The target is cyanate hydratase from Tylenchina.

Target sequence: MTREEVTEKIRVGKVRNGLSWVSIAEKIGKSPEWTTAACLGQFPFSKEEAEKLGELFNLTNEDVAWLQVIPYRNVKHTVPEDPTLYRLHE

Starting minibinder sequence: SKDEEIKQALEHMRNNIRDIIEELRERLKKKGGKNSPKEIKEDEEFVDDFKEILDLFKNDKDLPEEFKPQVKEIEPLYEELVELVKKLKALAS

This is the structural model for those sequences.
Amino acid sequence: MTREEVTEKIRVGKVRNGLSWVSIAEKIGKSPEWTTAACLGQFPFSKEEAEKLGELFNLTNEDVAWLQVIPYRNVKHTVPEDPTLYRLHE
Amino acid sequence: SKDEEIKQALEHMRNNIRDIIEELRERLKKKGGKNSPKEIKEDEEFVDDFKEILDLFKNDKDLPEEFKPQVKEIEPLYEELVELVKKLKALAS
């Protein structure tokens, strides 16, 4: 089981249940833009957010744990940590 | 805050799409027509996912004005991403 497999469960569940990203965002208390990005693997969810998604999409406890992790393909580039634009993570 | 969430998402999207574009350019140069069907499928999924997120930003009538230039900056990057994936797919067939 990987974080990407859980993302696919959310994609399928959204379509099957006719849900909008706005309605999902309301469930977890975040903006629609952030929610969509995070659901598609751009950000980890908090435990509370992941649990609400687990209820909404009937996810397992393992799935909920994976929602709290960032997929590796989306983690390798971050904003600079130094205001002078020095890059520390390369 | 809602504005910080939006800022975070935009900055991540911009950095991520630039990173993927560089990856795809490298794959065009090094692999030519040797990209696997799995790699192409992953590229197409990224394109589709990115468009879904980008469309939310573009259609958000309440998006703070300070973020609109960043959305406009990303639009041509998305067009380049789509063209790169088309080239990789054509070479893989």

Every structure and binding outcome here is a computational prediction, and none comes from an experiment.

Can a design with K2→F and E42→D out-bind the starting baseline in the predictions? Binder K2, in helix 1, rests against target S31, while binder E42, in helix 2, only grazes target R73.

Result: No, it is predicted to tie, and the baseline stays. F2 touches target K30 as well as S31, but binder Q8 loses its contacts with target W34 and F43, so the changes may offset each other.

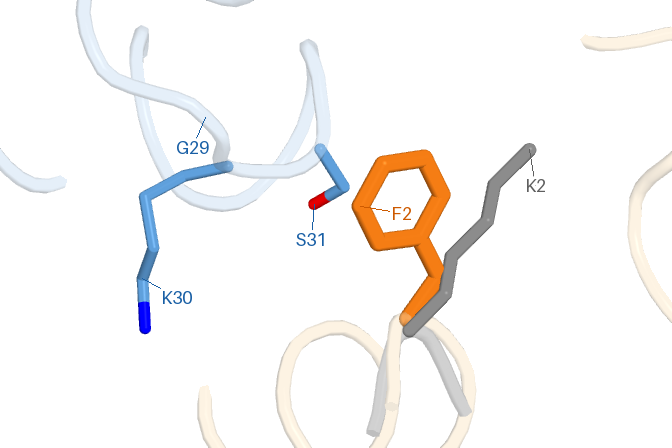
K2→F beside target G29, K30 and S31, with the old binder laid onto the new pose, the old side chain gray, the new one orange and target residues blue. The close-ups each come from a single predicted structure, whose polar contacts are dashed; only those that persist from model to model count as bonds in the text.

Does E45→Q gain or lose predicted affinity? Binder E45, in helix 2, has no lasting contact with the target.

Result: It gains a great deal of predicted affinity and becomes the baseline. Q45 lies against target R11. Binder E5, I6 and L56 add packing with target S31, E33 and P32 respectively, though binder Q8 loses its hydrogen bond to target W34. The amide may settle beside the arginine and help seat both helices, a preference that charge alone would not suggest.

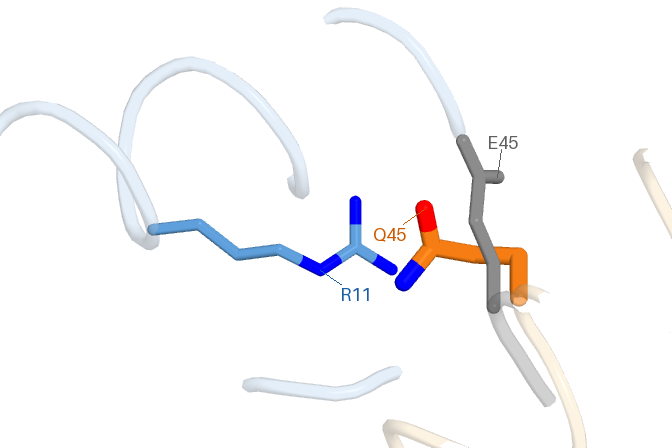
E45→Q beside target R11.

Could you tell me whether E23→S improves modelled affinity? Binder E23, in helix 1, forms a salt bridge with target R73.

Result: No, modelled affinity drops. S23 holds no target contact, although binder F46 now meets target R73. Serine, short and uncharged, probably cannot replace the ion pair.

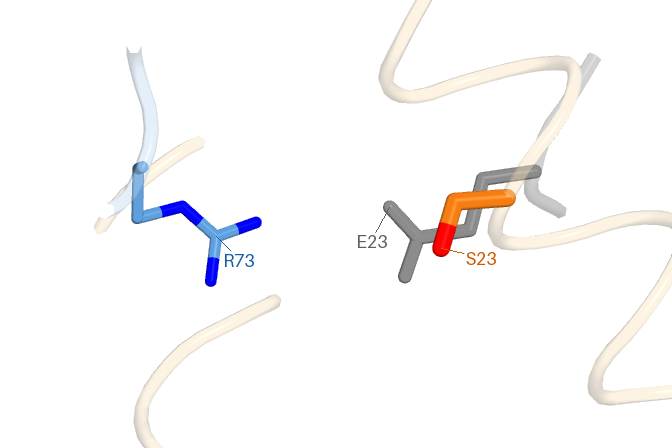
E23→S with target R73.

Is a Q45→M design expected to out-bind the baseline? Binder Q45 currently leans on target R11.

Result: No, it is predicted to fall far short. M45 leaves target R11, binder H12 loses its hydrogen bond to target Q42, and binder L56 parts from target W21. Methionine is similar in length to glutamine, so the polar tip appears to matter.

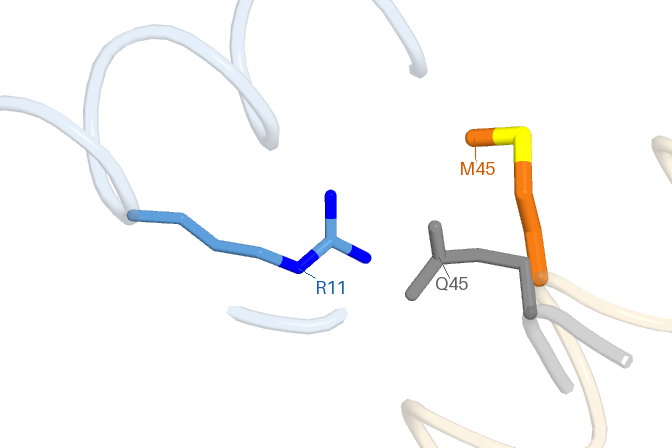
Q45→M with target R11.

Would D19→Q gain or lose computed affinity? Binder D19, in helix 1, touches target H77 and hydrogen-bonds to it.

Result: Neither; computed affinity is conserved, and D19 stays. Q19 gives up the histidine contact, which suggests that it contributes little.

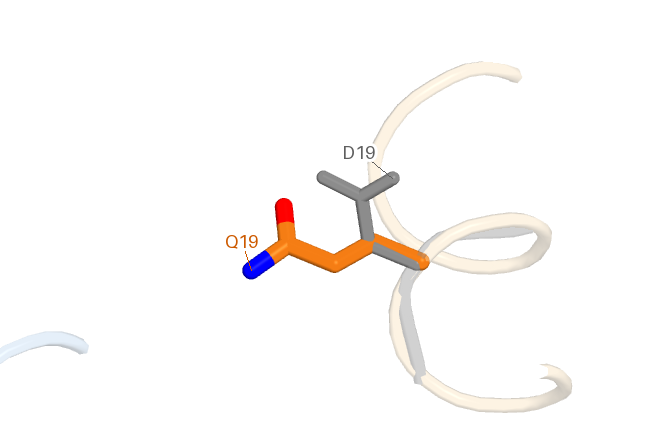
D19→Q, with the old binder laid onto the new pose and no target residue close enough to draw.

Does E5→L improve predicted affinity? Binder E5, in helix 1, nestles against target K30, S31 and W34, forming a salt bridge with K30 and hydrogen bonds to the side chain and backbone of S31.

Result: No, predicted affinity drops sharply. L5 touches the same three residues but makes none of the polar bonds. Filling the space seems insufficient where the target offers a charge and hydrogen-bond donors to a carboxylate.

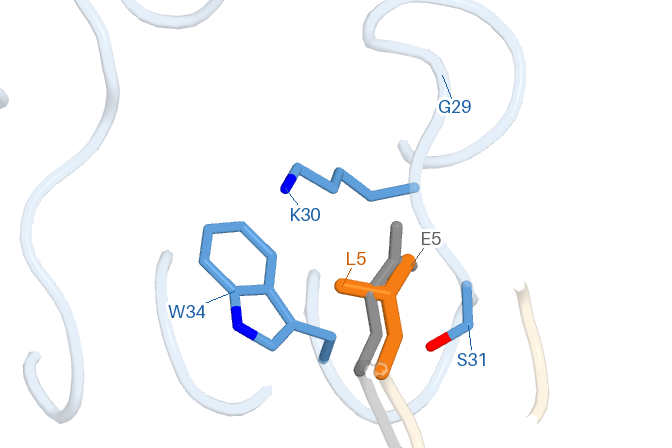
E5→L among target K30, S31 and W34.

Can F46→L with D49→N, both in helix 2, beat the baseline's predicted binding? Binder F46 skims target Q42, R73 and N74, while binder D49 forms a salt bridge with target R11 and rests on target L40.

Result: No, the design is predicted to fall short. L46 has no stable contact, and N49 hydrogen-bonds to target R11 and the backbone of L40, which it still touches. Binder E52 now pairs with target R11 and binder F50 meets target Q42, but binder Q45 and H12 lose, respectively, their packing and hydrogen bond with those residues. Removing the charge at 49 is a plausible cause, though the mutations are not separated.

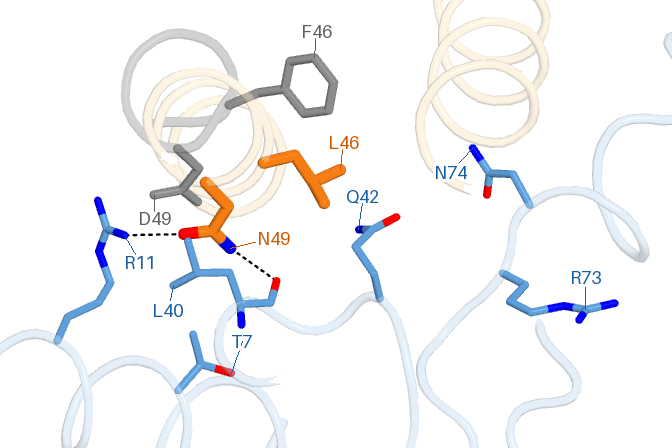
D49→N and F46→L with target R11, L40, Q42, R73 and N74.

Do E5→R and L56→F together gain or lose modelled affinity? Binder E5 bonds to target K30 and S31, and binder L56, in helix 2, sits against target W21, P32 and E33.

Result: They lose modelled affinity heavily. The pose is too uncertain for contacts to be read. Arginine may repel target K30, and phenylalanine may crowd its site, but neither can be singled out.

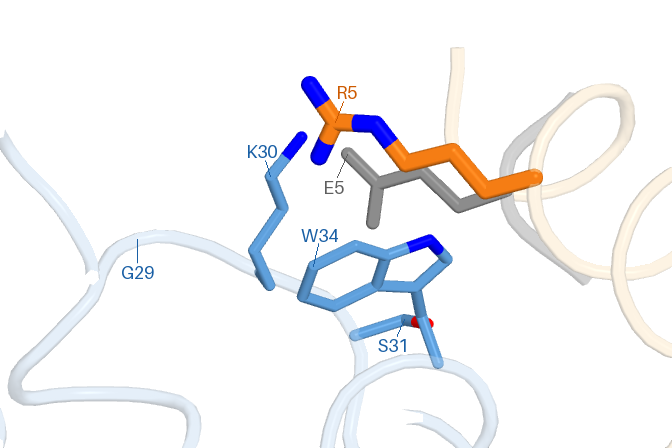
E5→R with target K30, S31 and W34.

Can you tell me whether D49→L improves computed affinity? Binder D49 pairs with target R11 and touches target L40.

Result: No, computed affinity drops steeply. L49 contacts target L40 and Q42, but the salt bridge disappears, binder Q45 leaves target R11, and binder I53 leaves target T36. Both neutral replacements at 49 occur in poorer designs, suggesting that this site needs the negative charge.

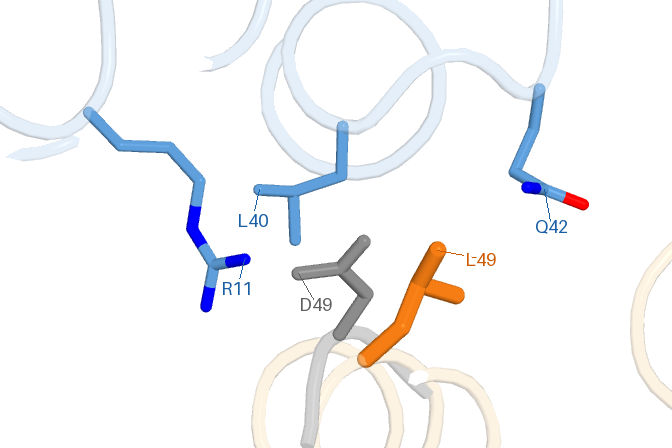
D49→L near target R11, L40 and Q42.

Can E52→M with F57→Y, both in helix 2, out-bind the baseline in the model? Binder E52 hydrogen-bonds to target W21 and touches both it and target L40, while binder F57 lies on target E33.

Result: No, the design is predicted to fall far short, and it finds no reliable placement. Losing the hydrogen bond to the tryptophan or adding a hydroxyl at 57 could be responsible, but there are no dependable contacts to decide between them.

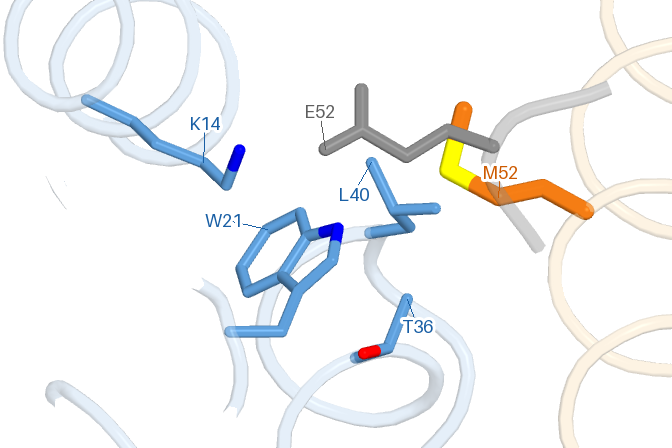
E52→M with target K14, W21, T36 and L40.

Is L24→E expected to gain or lose affinity? Binder L24, in helix 1, just brushes target R73.

Result: Neither; predicted affinity is conserved, and L24 stays. E24 forms no lasting contact. An acid near an arginine probably helps only if it is positioned to pair with it.

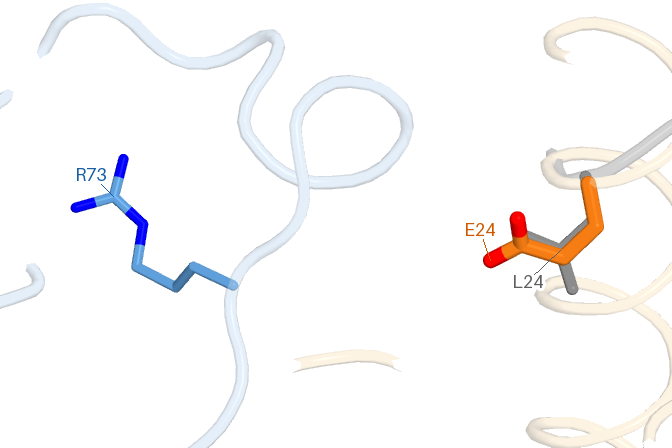
L24→E with target R73.

Would K2→P with F57→Y improve modelled affinity? In this baseline binder K2 touches target K30 and S31, and binder F57 touches target E33.

Result: No, modelled affinity drops greatly, and the binder's position is again unresolved. Both designs containing F57→Y behave this way, which casts suspicion on tyrosine. It is never tested alone, however, and proline could also alter the start of helix 1.

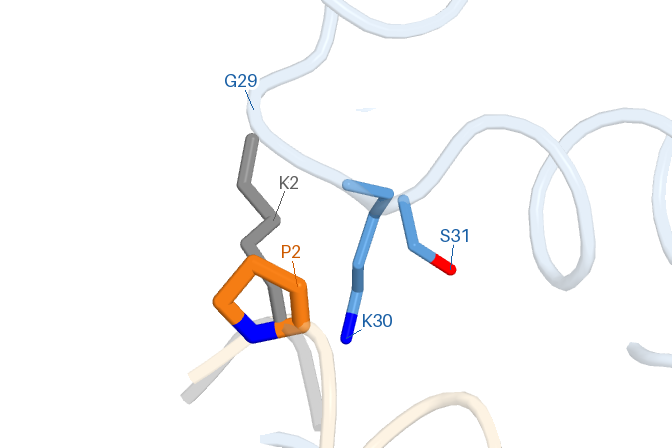
K2→P with target G29, K30 and S31.

Can an E23→T design surpass the baseline's computed binding? Binder E23 supplies the salt bridge to target R73.

Result: No, it is computed to fall far short. T23 has no persistent contact, and binder H12 loses its hydrogen bond to target Q42. As with serine, the missing ion pair is the likely cost, and threonine's branching, which suits helices poorly, may add to it.

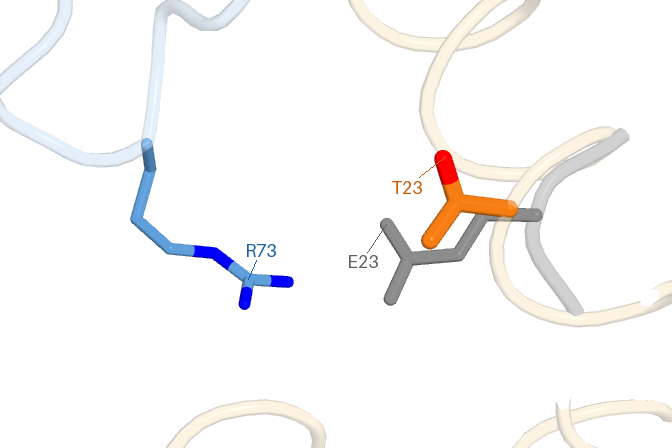
E23→T with target R73.

Does a design with L24→I and I53→V gain or lose predicted affinity? Binder L24 scarcely reaches target R73, whereas binder I53, in helix 2, fits against target T36, A37 and L40.

Result: It loses predicted affinity. I24 makes no stable contact, and V53 keeps target T36 and A37 but misses L40. The packing that binder E5, I6 and L56 gained earlier also goes. Valine may be too small here, although the mutation at 24 could contribute.

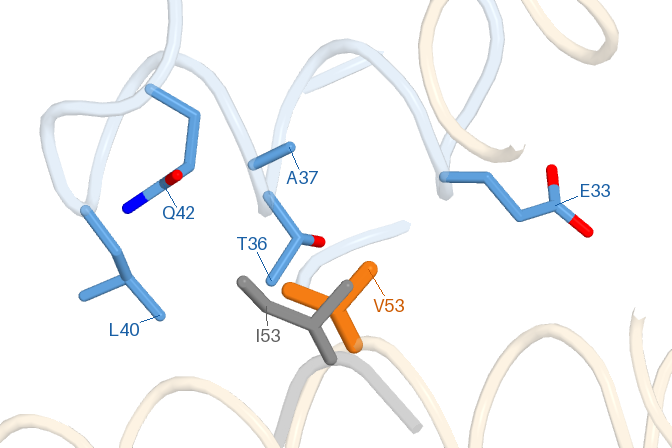
I53→V near target T36, A37 and L40.

Could you say whether I6→H with N16→Q improves computed affinity? In helix 1, binder I6 rests on target E33, while binder N16 hydrogen-bonds to target Q42 and N74 and touches target H77.

Result: Yes, computed affinity improves, and both mutations enter the baseline. The pose shifts, leaving H6 in faint contact with target S31 and E33, and Q16 bonded only to target Q42. Binder Q8 regains its hydrogen bond to target W34, while binder I53 and L56 release target L40 and P32. These contacts do not readily explain the gain, and neither mutation can take sole credit.

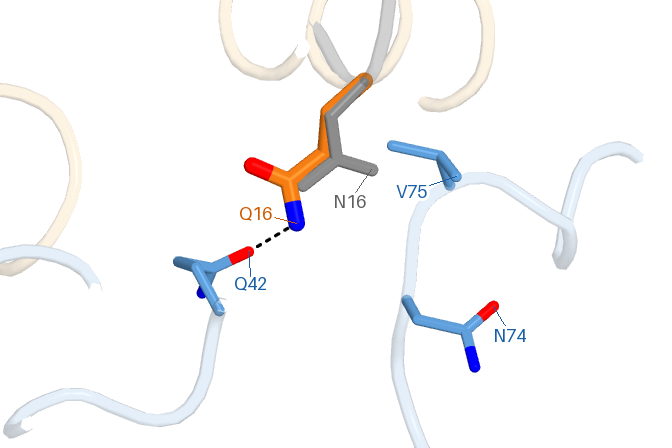
N16→Q near target Q42, N74 and V75, with the old binder laid onto the new pose.

Is a design with A9→V and L81→F predicted to out-bind this baseline? Binder A9, in helix 1, hardly reaches target F43, and binder L81, in helix 3, has no regular target contact.

Result: Yes, it is predicted to bind better and becomes the baseline. The pose shifts again, with V9 against target W34 and F43, and F81 still out of contact. Valine's extra methyl groups plausibly fill space beside the rings, though an indirect effect of F81 remains possible.

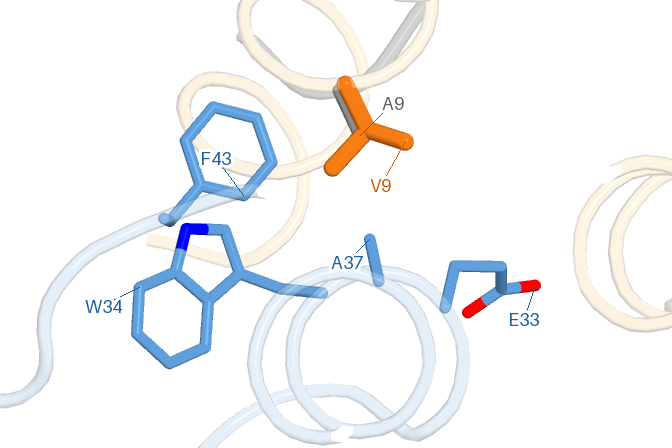
A9→V among target E33, W34, A37 and F43.

Will D19→E gain or lose modelled affinity? In the present pose, binder D19 has no consistent target partner.

Result: Neither; modelled affinity is conserved, and D19 stays. The longer acid finds no partner either, so this position again seems to matter little.

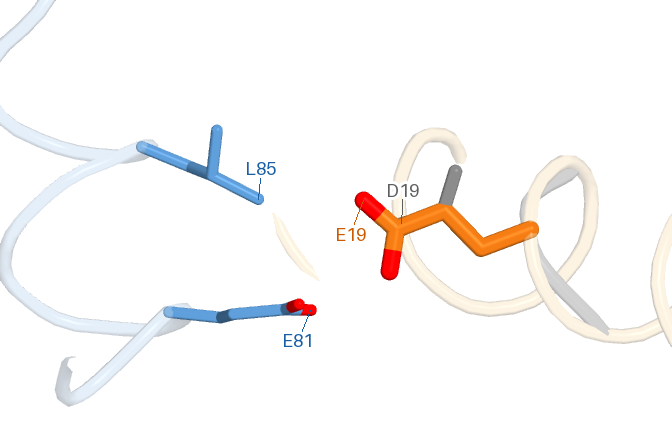
D19→E with target E81 and L85, the old binder laid onto the new pose.

Does E52→D improve predicted affinity? Binder E52 lies against target W21 and hydrogen-bonds to it.

Result: No, predicted affinity is steady, and E52 stays. D52 keeps the hydrogen bond without the packing, and binder F46 meets target R73. The bond may count for more than the length of the side chain.

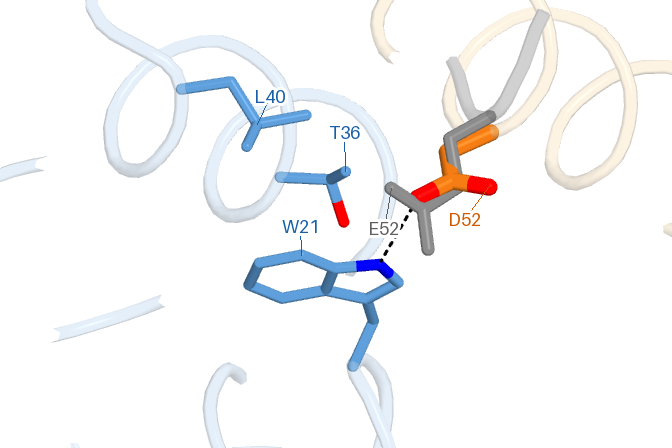
E52→D near target W21, T36 and L40.

Can a Q45→R design out-bind the baseline in the predictions? Binder Q45 still rests against target R11.

Result: No, it is predicted to tie, and Q45 stays. R45 lies against target R11 despite their like charges. Binder V9, F46 and F50 add contacts with target A37, R73 and Q42 respectively, while binder Q16 loses its hydrogen bond. Of the residues tried at 45, glutamine and arginine both touch target R11 and glutamate and methionine do not, so that contact may matter more than charge.

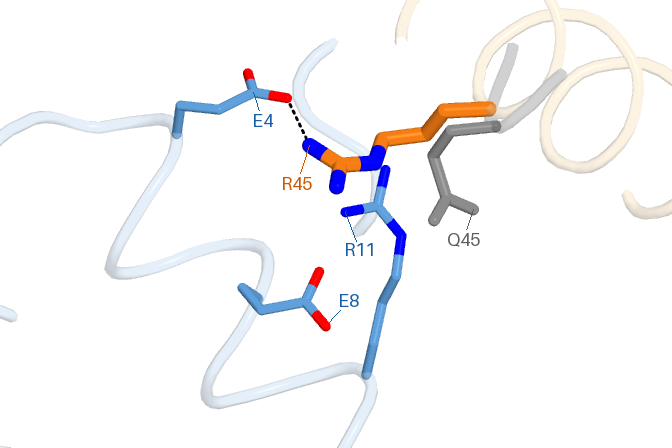
Q45→R with target E4, E8 and R11.

The best design overall carries I6→H, A9→V, N16→Q, E45→Q and L81→F. It is predicted to bind far better than the start, with a confidently modelled interface.

Final sequence: SKDEEHKQVLEHMRNQIRDIIEELRERLKKKGGKNSPKEIKEDEQFVDDFKEILDLFKNDKDLPEEFKPQVKEIEPLYEEFVELVKKLKALAS

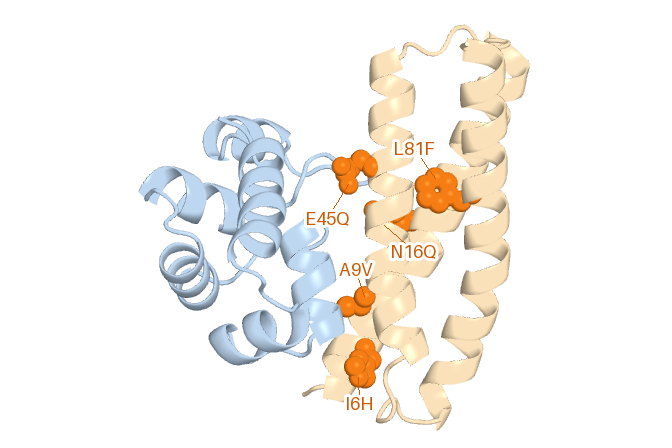
The final complex, with the target pale blue, the binder pale orange and side chains that differ from the start as orange spheres.

What, then, does this target want from a binder? The predictions favor two helices that combine well-placed acids with hydrophobic packing. On helix 1, they favor glutamate at 5 for target K30 and S31, and hydrogen-bonding side chains at 8, 12 and 16 for target W34 and Q42. Valine at 9 appears to suit target W34 and F43, though it arrives with a second mutation. Glutamate at 23 is preferred to serine or threonine, although its salt bridge to target R73 is absent from the final pose.

On helix 2, the predictions favor glutamine or arginine at 45 and aspartate at 49 for target R11, an acid of either length at 52 for target W21, and hydrophobic I53, L56 and F57 across target E33, T36 and A37. They disfavor hydrophobic replacements at binder positions 5, 45 and 49. Valine at 53 and tyrosine at 57 also look unfavorable, on the weaker evidence of paired mutations, while the single mutations at 19 and 24 make little predicted difference.